Mutational analysis of a minibinder against a Nocardia phosphatidylethanolamine-binding protein

The target was a phosphatidylethanolamine-binding protein from Nocardia.

Target sequence: MNANEALLAALRRERLVPDQIDAFPGDEVSAKYGGVPVSPGGKLSVEQTASAPDLEWSVPDGESAAYAVLMFDVDAPSRSTSHGLCWLHWAVGDIPGLDIARGSEIVPYAGPTPPKGSGPHRYVLVVYRQAEEMGVRQLGRPKFDPLRFAHSQELEPIAANFFVAENE

Starting binder sequence: MSEELQAALDFMKSPARSVIARFRASGGKPSAQYSLRGRRNVTEEEVFEAIVEDGVEFMLPLGELTREELRELLRRELQ

A model of the two together, with the target as the first chain:
Amino acid sequence: MNANEALLAALRRERLVPDQIDAFPGDEVSAKYGGVPVSPGGKLSVEQTASAPDLEWSVPDGESAAYAVLMFDVDAPSRSTSHGLCWLHWAVGDIPGLDIARGSEIVPYAGPTPPKGSGPHRYVLVVYRQAEEMGVRQLGRPKFDPLRFAHSQELEPIAANFFVAENE
Amino acid sequence: MSEELQAALDFMKSPARSVIARFRASGGKPSAQYSLRGRRNVTEEEVFEAIVEDGVEFMLPLGELTREELRELLRRELQ
């Protein structure tokens, strides 16, 4: 099984595809927190993830489209009580190539803060290719529906990753 | 209070503590980076009220708390 098949199988096993992310070829977004790479489903601490990660993904030569990045918690308030809606932790749109700093920051990065005793929370990172300039200026964190948002903005998922954080 | 409402309230306490602690650690400067619905927070009270607004939306379908009750519960948490 190649790396793309393994990631996609993990995302399906976690019920992230297709419930939160449309099916895509299974490319992994390279995410590093202070140089520490995110392995899909790996555990990271609240401290390790306090600031935004460095991200890399594949951008074709001559690409004219912009990209969007989202990070969201699929287990808010907890896995048993989330009801399929998410807490939005980060949203950047209209990213030229890989240069997130030149994108439009819609929702500033807020690191995981899972409540003590709420169990493990899965934090999902998705890179989308945009069909058009988004122009979205305001987006709330509570009850975020990533699939509905992506459809409304014509976002194509192209890469993903996820990690787990917990406050025991 | 219902199990679902208690879980939602417990969840909201975590970002409330985190954001307010960072704001206070900065000496109260408007360098806080927790932007809610595109708003930039400039005072601790504005940051707190923005958190309350998110909490109302997060918990609204449950119907067991008023905005004022939620505000009181979160303000106690930050003492």
């Amino acid at each position: 099984m190649n790396a793309n098949e393994a990631l996609l199988a993990a995302l399906r096993r976690e019920r992230l595809v297709p419930d939160q992310i449309d099916a895509f070829p299974g490319d992994e977004v390279s995410a590093k927190y202070g140089g520490v790479p995110v392995s899909p489903g790996g555990k990271l601490s609240v401290e390790q993830t306090a600031s935004a990660p460095d991200l890399e993904w594949s951008v074709p030569d001559g690409e004219s489209a912009a990209y969007a990045v989202l990070m969201f918690d699929v287990d808010a308030p907890s896995r048993s009580t989330s009801h399929g809606l998410c807490w939005l932790h980060w949203a950047v749109g209209d990213i030229p190539g890989l240069d997130i700093a030149r994108g439009s920051e819609i929702v500033p990065y807020a690191g995981p803060t899972p409540p003590k005793g709420s169990g493990p929370h899965r934090y999902v990172l998705v890179v989308y290719r945009q069909a058009e300039e988004m122009g979205v200026r305001q987006l709330g964190r509570p009850k975020f529906d990533p699939l509905r948002f992506a459809h409304s903005q014509e976002l194509e998922p192209i890469a993903a990753n996820f990690f787990v954080a917990e406050n025991e | 209070m219902s199990e679902e409402l208690q879980a939602a309230l417990d969840f909201m306490k975590s970002p409330a503590r985190s954001v307010i602690a960072r704001f206070r650690a900065s000496g109260g400067k408007p360098s806080a980076q927790y932007s809610l619905r595109g708003r930039r927070n400039v005072t601790e009270e504005e940051v707190f009220e923005a958190i309350v607004e998110d909490g109302v939306e997060f918990m609204l379908p449950l119907g067991e708390l008023t905005r004022e009750e939620l505000r009181e519960l979160l303000r106690r948490e930050l003492q």

All structures were predicted, and every binding outcome was inferred from them rather than measured.

1. When introduced into the binder, Phe11 to His was predicted to impair binding severely. In the parent sequence, meaning the best design so far, Phe11 projected from the first helix against the target's Ala76, Pro77, Trp87, Pro115 and His121. With histidine, the binder could not be placed reliably. A smaller, more polar ring probably suited this largely nonpolar pocket poorly.

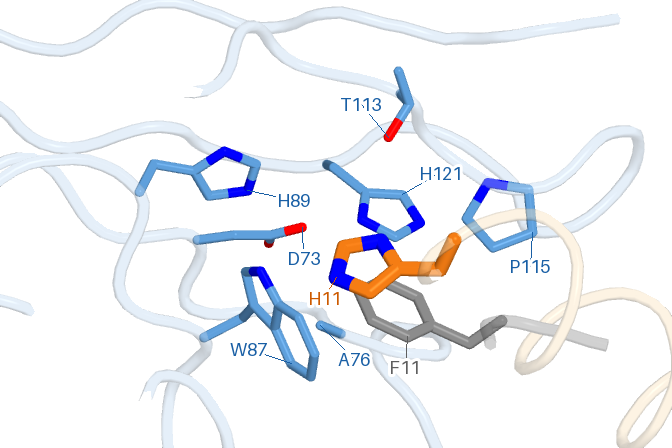
The binder's Phe11 to His mutation, with the old side chain gray, the new one orange, and target residues including Trp87, Pro115 and His121 blue. In every panel, a dashed line is a polar contact in that particular model; the description keeps to bonds found in a majority of the models.

2. When the binder took on Ala8 to Ile, its predicted engagement with the target was greatly impaired. Ala8, in the first helix, had only grazed the target's Pro77, and the variant had no dependable binding mode. Isoleucine branches close to the backbone, where its bulk may have been hard to accommodate.

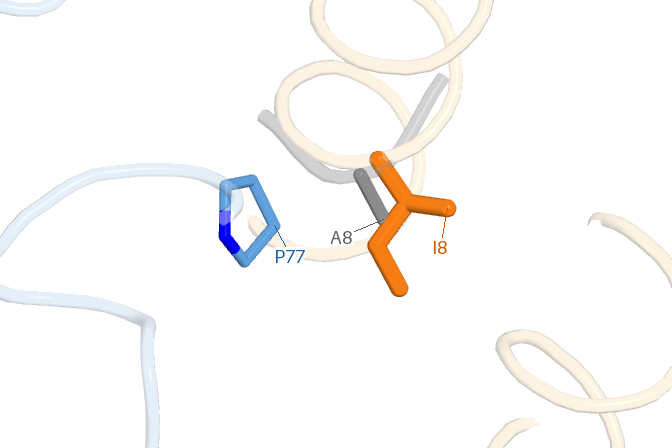
Ala8 to Ile, beside the target's Pro77.

3. In the variant combining Phe11 to Lys, Ser14 to His and Gln33 to Val, modelled binding was much weaker than in the parent sequence. The binder's Ser14 had hydrogen bonded to the backbone of target Thr113, while its loop residue Gln33 had brushed target Pro108. No convincing complex emerged. Putting a charge in place of Phe11 was a plausible cause, although this round did not separate the mutations.

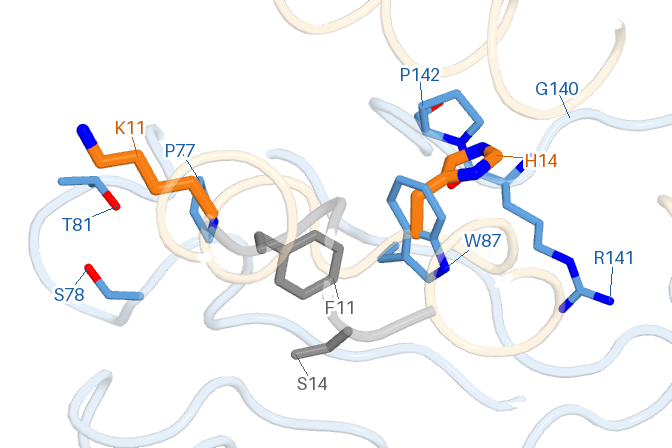
Phe11 to Lys and Ser14 to His, overlaid on the parent pose, with target residues including Pro77, Trp87 and Pro142.

4. For predicted binding, Phe58 to Arg was highly detrimental. From the second helix, Phe58 had rested against the target's Ala76, Pro77, Trp87 and Pro142, sharing a hydrophobic patch with the binder's Phe11. The variant's position on the target was uncertain, perhaps because covering that patch with arginine would strip water from a charged group.

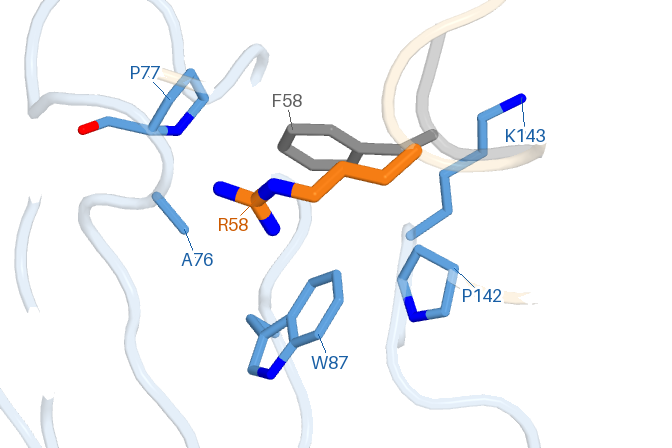
Phe58 to Arg, with the target's Ala76, Pro77, Trp87, Pro142 and Lys143.

5. Against the target, the variant carrying Ala8 to Ser, Ser14 to Thr and Leu36 to Lys was predicted to perform far worse than the parent sequence. The binder's Ala8 and loop residue Leu36 had lightly touched target Pro77 and Arg141, respectively, and its Ser14 had bonded to target Thr113. The variant yielded no trustworthy contacts to explain the result. Serine and threonine favor helices less than the residues they replaced, which may have contributed.

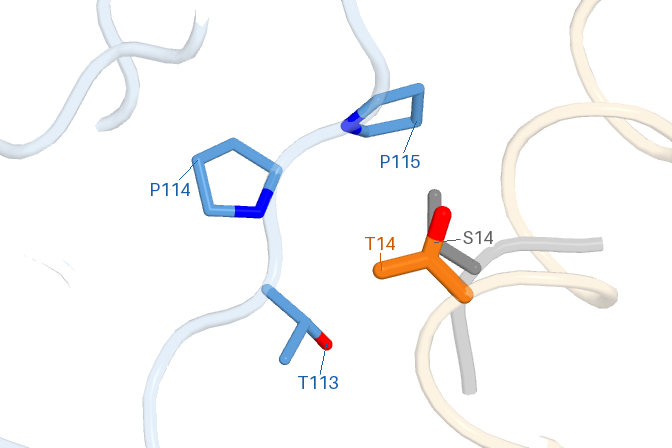
Ser14 to Thr, with the target's Thr113, Pro114 and Pro115.

6. When Phe11 to Ser, Arg40 to Trp and Phe58 to Leu were introduced, the computed complex was much weaker. The mutations removed both aromatic rings from the hydrophobic patch, along with the loop arginine that had formed a salt bridge with the target's Glu105. No reliable arrangement was found, and any of these losses could have mattered.

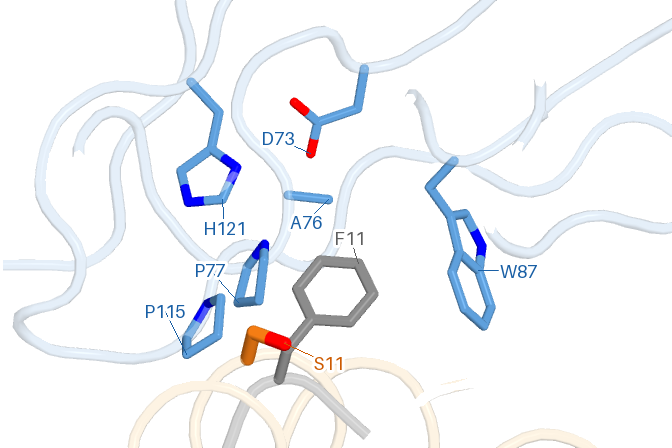
Phe11 to Ser, overlaid on the parent pose, with target residues including Trp87, Pro115 and His121.

7. Introduced together, Phe11 to Met, Arg37 to Gln and Glu57 to Tyr sharply impaired predicted binding. The binder's loop residue Arg37 had hydrogen bonded through its backbone to target Gln138, and its Glu57, in the second helix, had lain against target Pro142. The new interface was unresolved. Methionine is hydrophobic but lacks the flat face of phenylalanine, a possible handicap that could not be separated from the other changes.

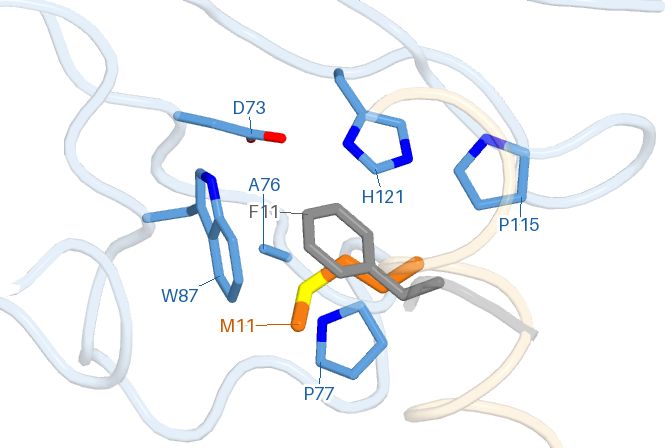
Phe11 to Met, overlaid on the parent pose, with target residues including Pro77, Trp87 and Pro115.

8. When the binder took on Phe11 to Lys alone, its expected engagement was greatly impaired. The ring's packing around the target's Trp87 and Pro115 gave way to no well-defined complex, consistent with the cost of burying a charge. This mutation was thus sufficient for a loss like that in round 3, and the starting design remained the parent sequence.

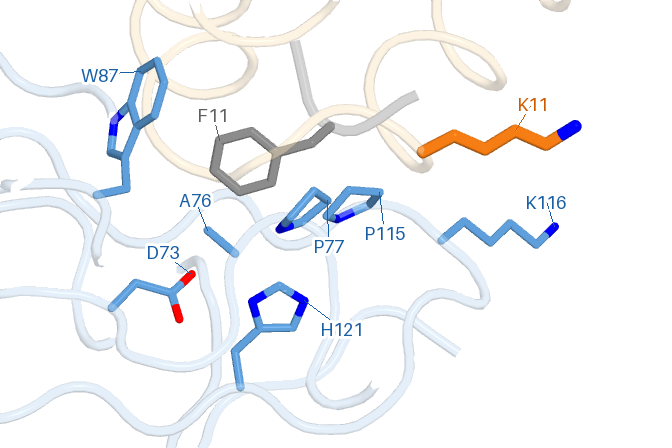
Phe11 to Lys, overlaid on the parent pose, with target residues including Trp87, Pro115 and Lys116.

9. In the Pro15 to Ile variant, predicted binding was much stronger than in the parent sequence. Proline, in the first helix, had scarcely reached the target's Trp87 and Thr113, whereas isoleucine packed against that tryptophan. The binder's Ser14 also shifted its packing from target Thr113 to Pro115. Proline lacks the amide hydrogen used in helical hydrogen bonding, so the mutation may have both steadied the helix and extended the hydrophobic contact. This variant became the parent sequence.

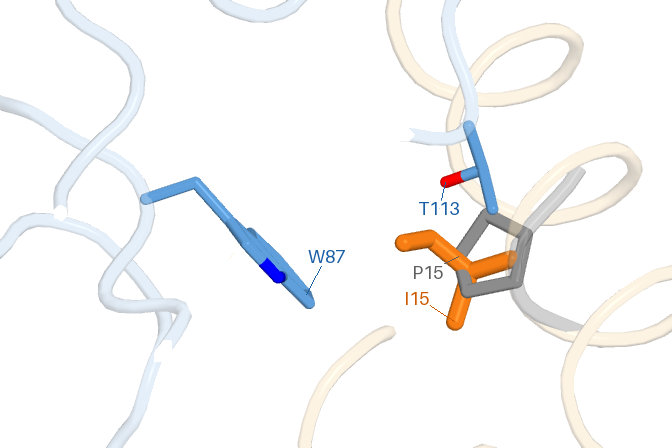
Pro15 to Ile, with the target's Trp87 and Thr113.

10. For predicted binding, the combination of Ala8 to Tyr, Leu36 to Tyr and Leu60 to Ser was beneficial. Where alanine had only grazed the target's Pro77, Tyr8 lay against Pro77 and Thr81 and hydrogen bonded to the latter's backbone. Binder positions 36 and 60 made no persistent target contact before or after. The binder's Arg40 regained its salt bridge to target Glu105, while its Ala7 lost contact with target Thr81. The reach of tyrosine offered a plausible explanation, but no mutation was tested alone. All three were carried forward.

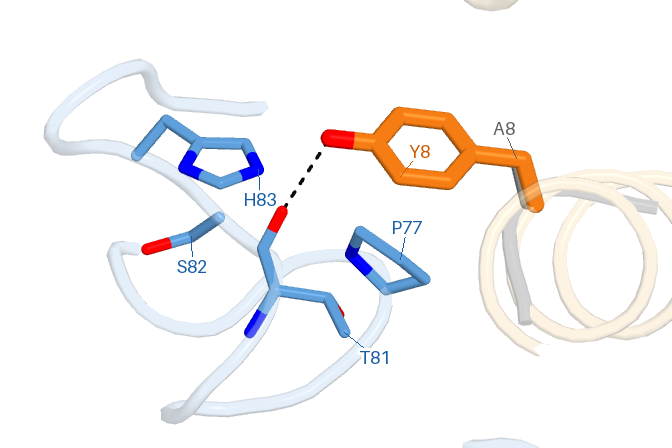
Ala8 to Tyr, with the target's Pro77, Thr81, Ser82 and His83.

11. Against the target, the Phe11 to Val variant was predicted to perform far worse than the new parent sequence. Within the target's pocket, valine reached only Pro115. The binder shifted, losing the hydrogen bonds from its Tyr8 and Glu57 to target Thr81 and Lys143, respectively. Hydrophobicity without the size and shape of the ring appeared insufficient.

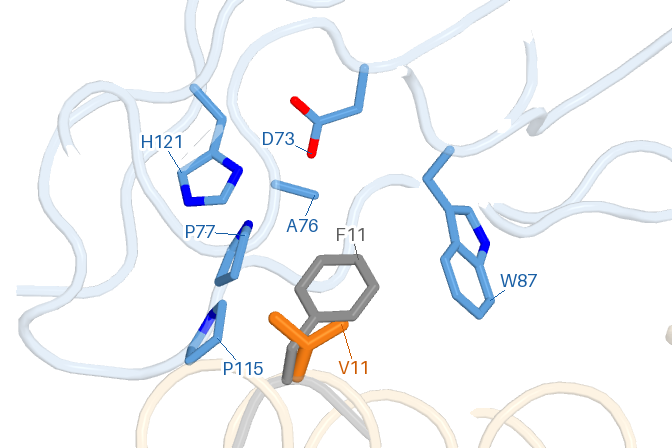
Phe11 to Val, with target residues including Pro77, Trp87 and Pro115.

12. When Phe11 to Arg, Arg40 to Met and Asp54 to Ala were introduced, the modelled complex was much weaker. The binder gave up its pocket-filling ring, the charge that paired with target Glu105, and a second-helix side chain that met target Pro142. It could not be docked with confidence. Arginine at position 11 was a likely liability, though its share was unknown.

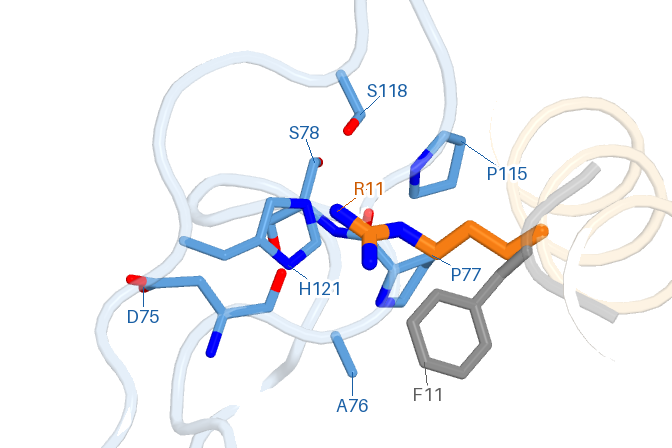
Phe11 to Arg, overlaid on the parent pose, with target residues including Pro77, Pro115 and His121.

13. When introduced into the binder, Ala7 to Leu, Asp54 to Glu and Glu57 to Arg were predicted to impair binding severely. The binder's Ala7 had just touched target Pro77, both acidic residues had contacted target Pro142, and its Glu57 had formed a salt bridge with target Lys143. No clear binding mode remained. Repulsion from that lysine or crowding by the larger side chains might have been responsible.

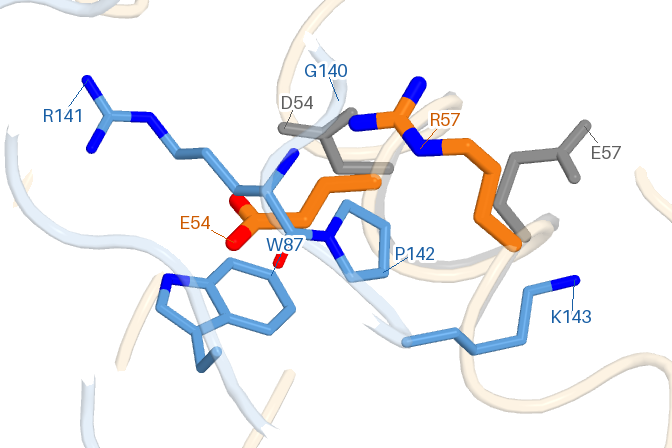
Asp54 to Glu and Glu57 to Arg, overlaid on the parent pose, with target residues including Pro142 and Lys143.

14. When the binder took on Ile15 to Val, its predicted engagement was essentially preserved. Valine still packed against the target's Trp87, although the binder's Ser18 lost contact with target Thr113. A slightly smaller hydrophobic side chain seemed adequate here. With no clear gain, the parent sequence kept isoleucine.

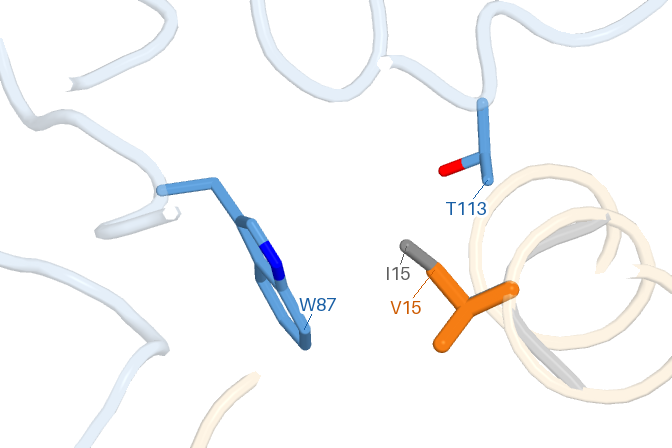
Ile15 to Val, with the target's Trp87 and Thr113.

15. In the Phe58 to Leu variant, computed binding was weaker than in the parent sequence. Leucine retained contact with the target's Pro142 but no longer reached Ala76, Pro77 or Trp87. The binder's Phe11 lost contact with target His121, and its Glu57 lost the salt bridge to target Lys143. New loop contacts with target Pro108 and Gln138 apparently did not compensate. The broader ring probably spanned the patch better, and Phe58 was retained.

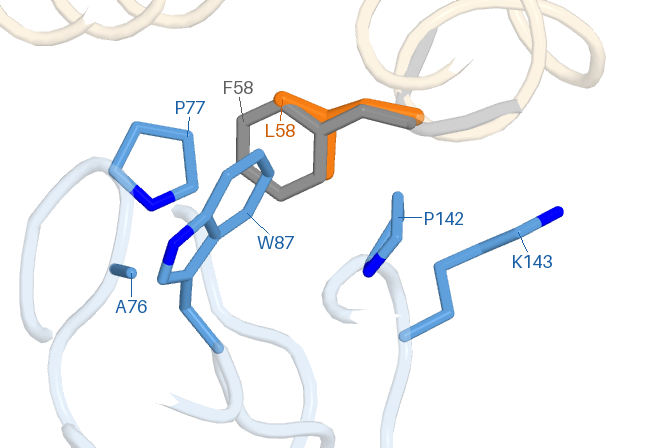
Phe58 to Leu, with target residues including Pro77, Trp87 and Pro142.

16. For predicted binding, Tyr8 to Arg was roughly neutral. Arginine kept the contact with target Pro77 and the hydrogen bond to the backbone of target Thr81, though not the packing against that threonine. Elsewhere, the binder gained some contacts, including its Asp54 with target Trp87, and lost others, including the salt bridge to target Lys143. A long hydrogen bond donor seemed to serve here even without a ring. The parent sequence kept tyrosine.

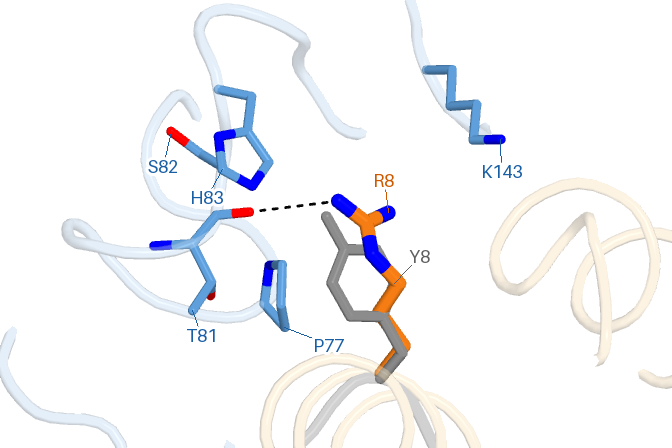
Tyr8 to Arg, with target residues including Pro77, Thr81 and His83.

17. Against the target, the Phe11 to Thr variant was predicted to perform far worse than the parent sequence. Threonine left the pocket and hydrogen bonded to the backbone of target Thr113. The binder moved, making new contacts but losing the hydrogen bonds of its Glu4, Tyr8 and Ser14. A small polar residue was probably unable to hold the first helix in place.

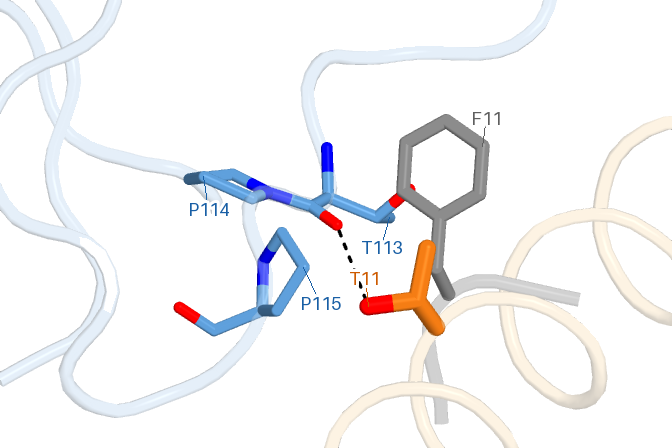
Phe11 to Thr, with the parent overlaid on the variant's pose beside target Thr113, Pro114 and Pro115.

18. When Ala7 to Glu, Phe11 to Ile and Arg22 to Gln were introduced, the predicted complex was much weaker. Isoleucine kept the target's Pro77, Trp87 and Pro115 within reach, but not Ala76 or His121. In a shifted pose, the binder's Glu7 met target Pro115, and its residue 22 traded hydrogen bonds with target Ala50 and Ser51 for one to the backbone of target Tyr109. The same first-helix hydrogen bonds vanished as in round 17, suggesting, without isolating, a role for the missing ring. These mutations were not kept.

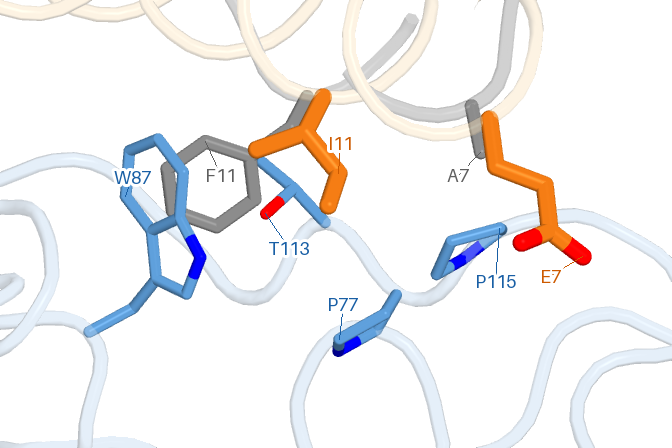
Phe11 to Ile and Ala7 to Glu, with the parent overlaid on the variant's pose beside target Pro77, Trp87, Thr113 and Pro115.

The best design overall came from round 10 and was predicted to bind far better than the starting design, with a confidently modelled interface. It carried Ala8 to Tyr, Pro15 to Ile, Leu36 to Tyr and Leu60 to Ser.

Final binder sequence: MSEELQAYLDFMKSIARSVIARFRASGGKPSAQYSYRGRRNVTEEEVFEAIVEDGVEFMSPLGELTREELRELLRRELQ

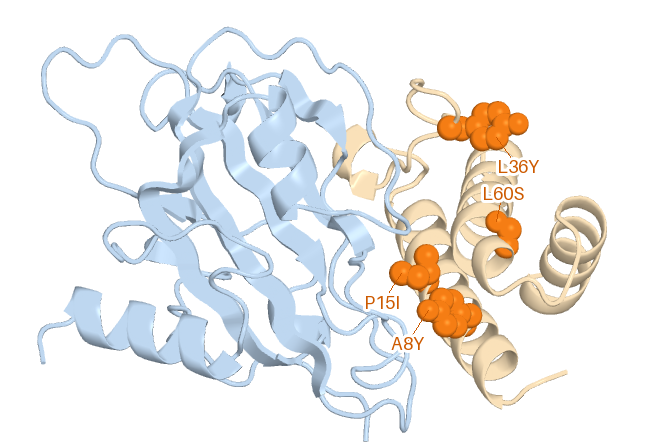
The final complex, with the target pale blue, the binder pale orange, and side chains that differ from the start shown as orange spheres.

The predictions favored a binder that covered the target's hydrophobic surface around Ala76, Pro77 and Trp87 with phenylalanines at binder positions 11 and 58. Every variant lacking either ring fared worse, whether the replacement was charged, polar or aliphatic. Beside these anchors, position 15 favored a hydrophobic residue, isoleucine or valine, over proline. Position 8 accommodated tyrosine or arginine, both long enough to donate a hydrogen bond to the backbone of target Thr81, whereas isoleucine there was strongly disfavored in the starting design.

Around this core, the favored model paired the binder's Glu4 with target His83, its Ser14 with the backbone of target Thr113, and its Arg22 with target Ala50 and Ser51. Salt bridges joined its Arg40 and Glu57 to target Glu105 and Lys143, respectively. None of these polar residues was mutated alone, so their individual worth remained uncertain. Overall, the predictions favored keeping this complementary rim while avoiding proline at position 15 and, above all, charge or lost ring area at the two aromatic anchors.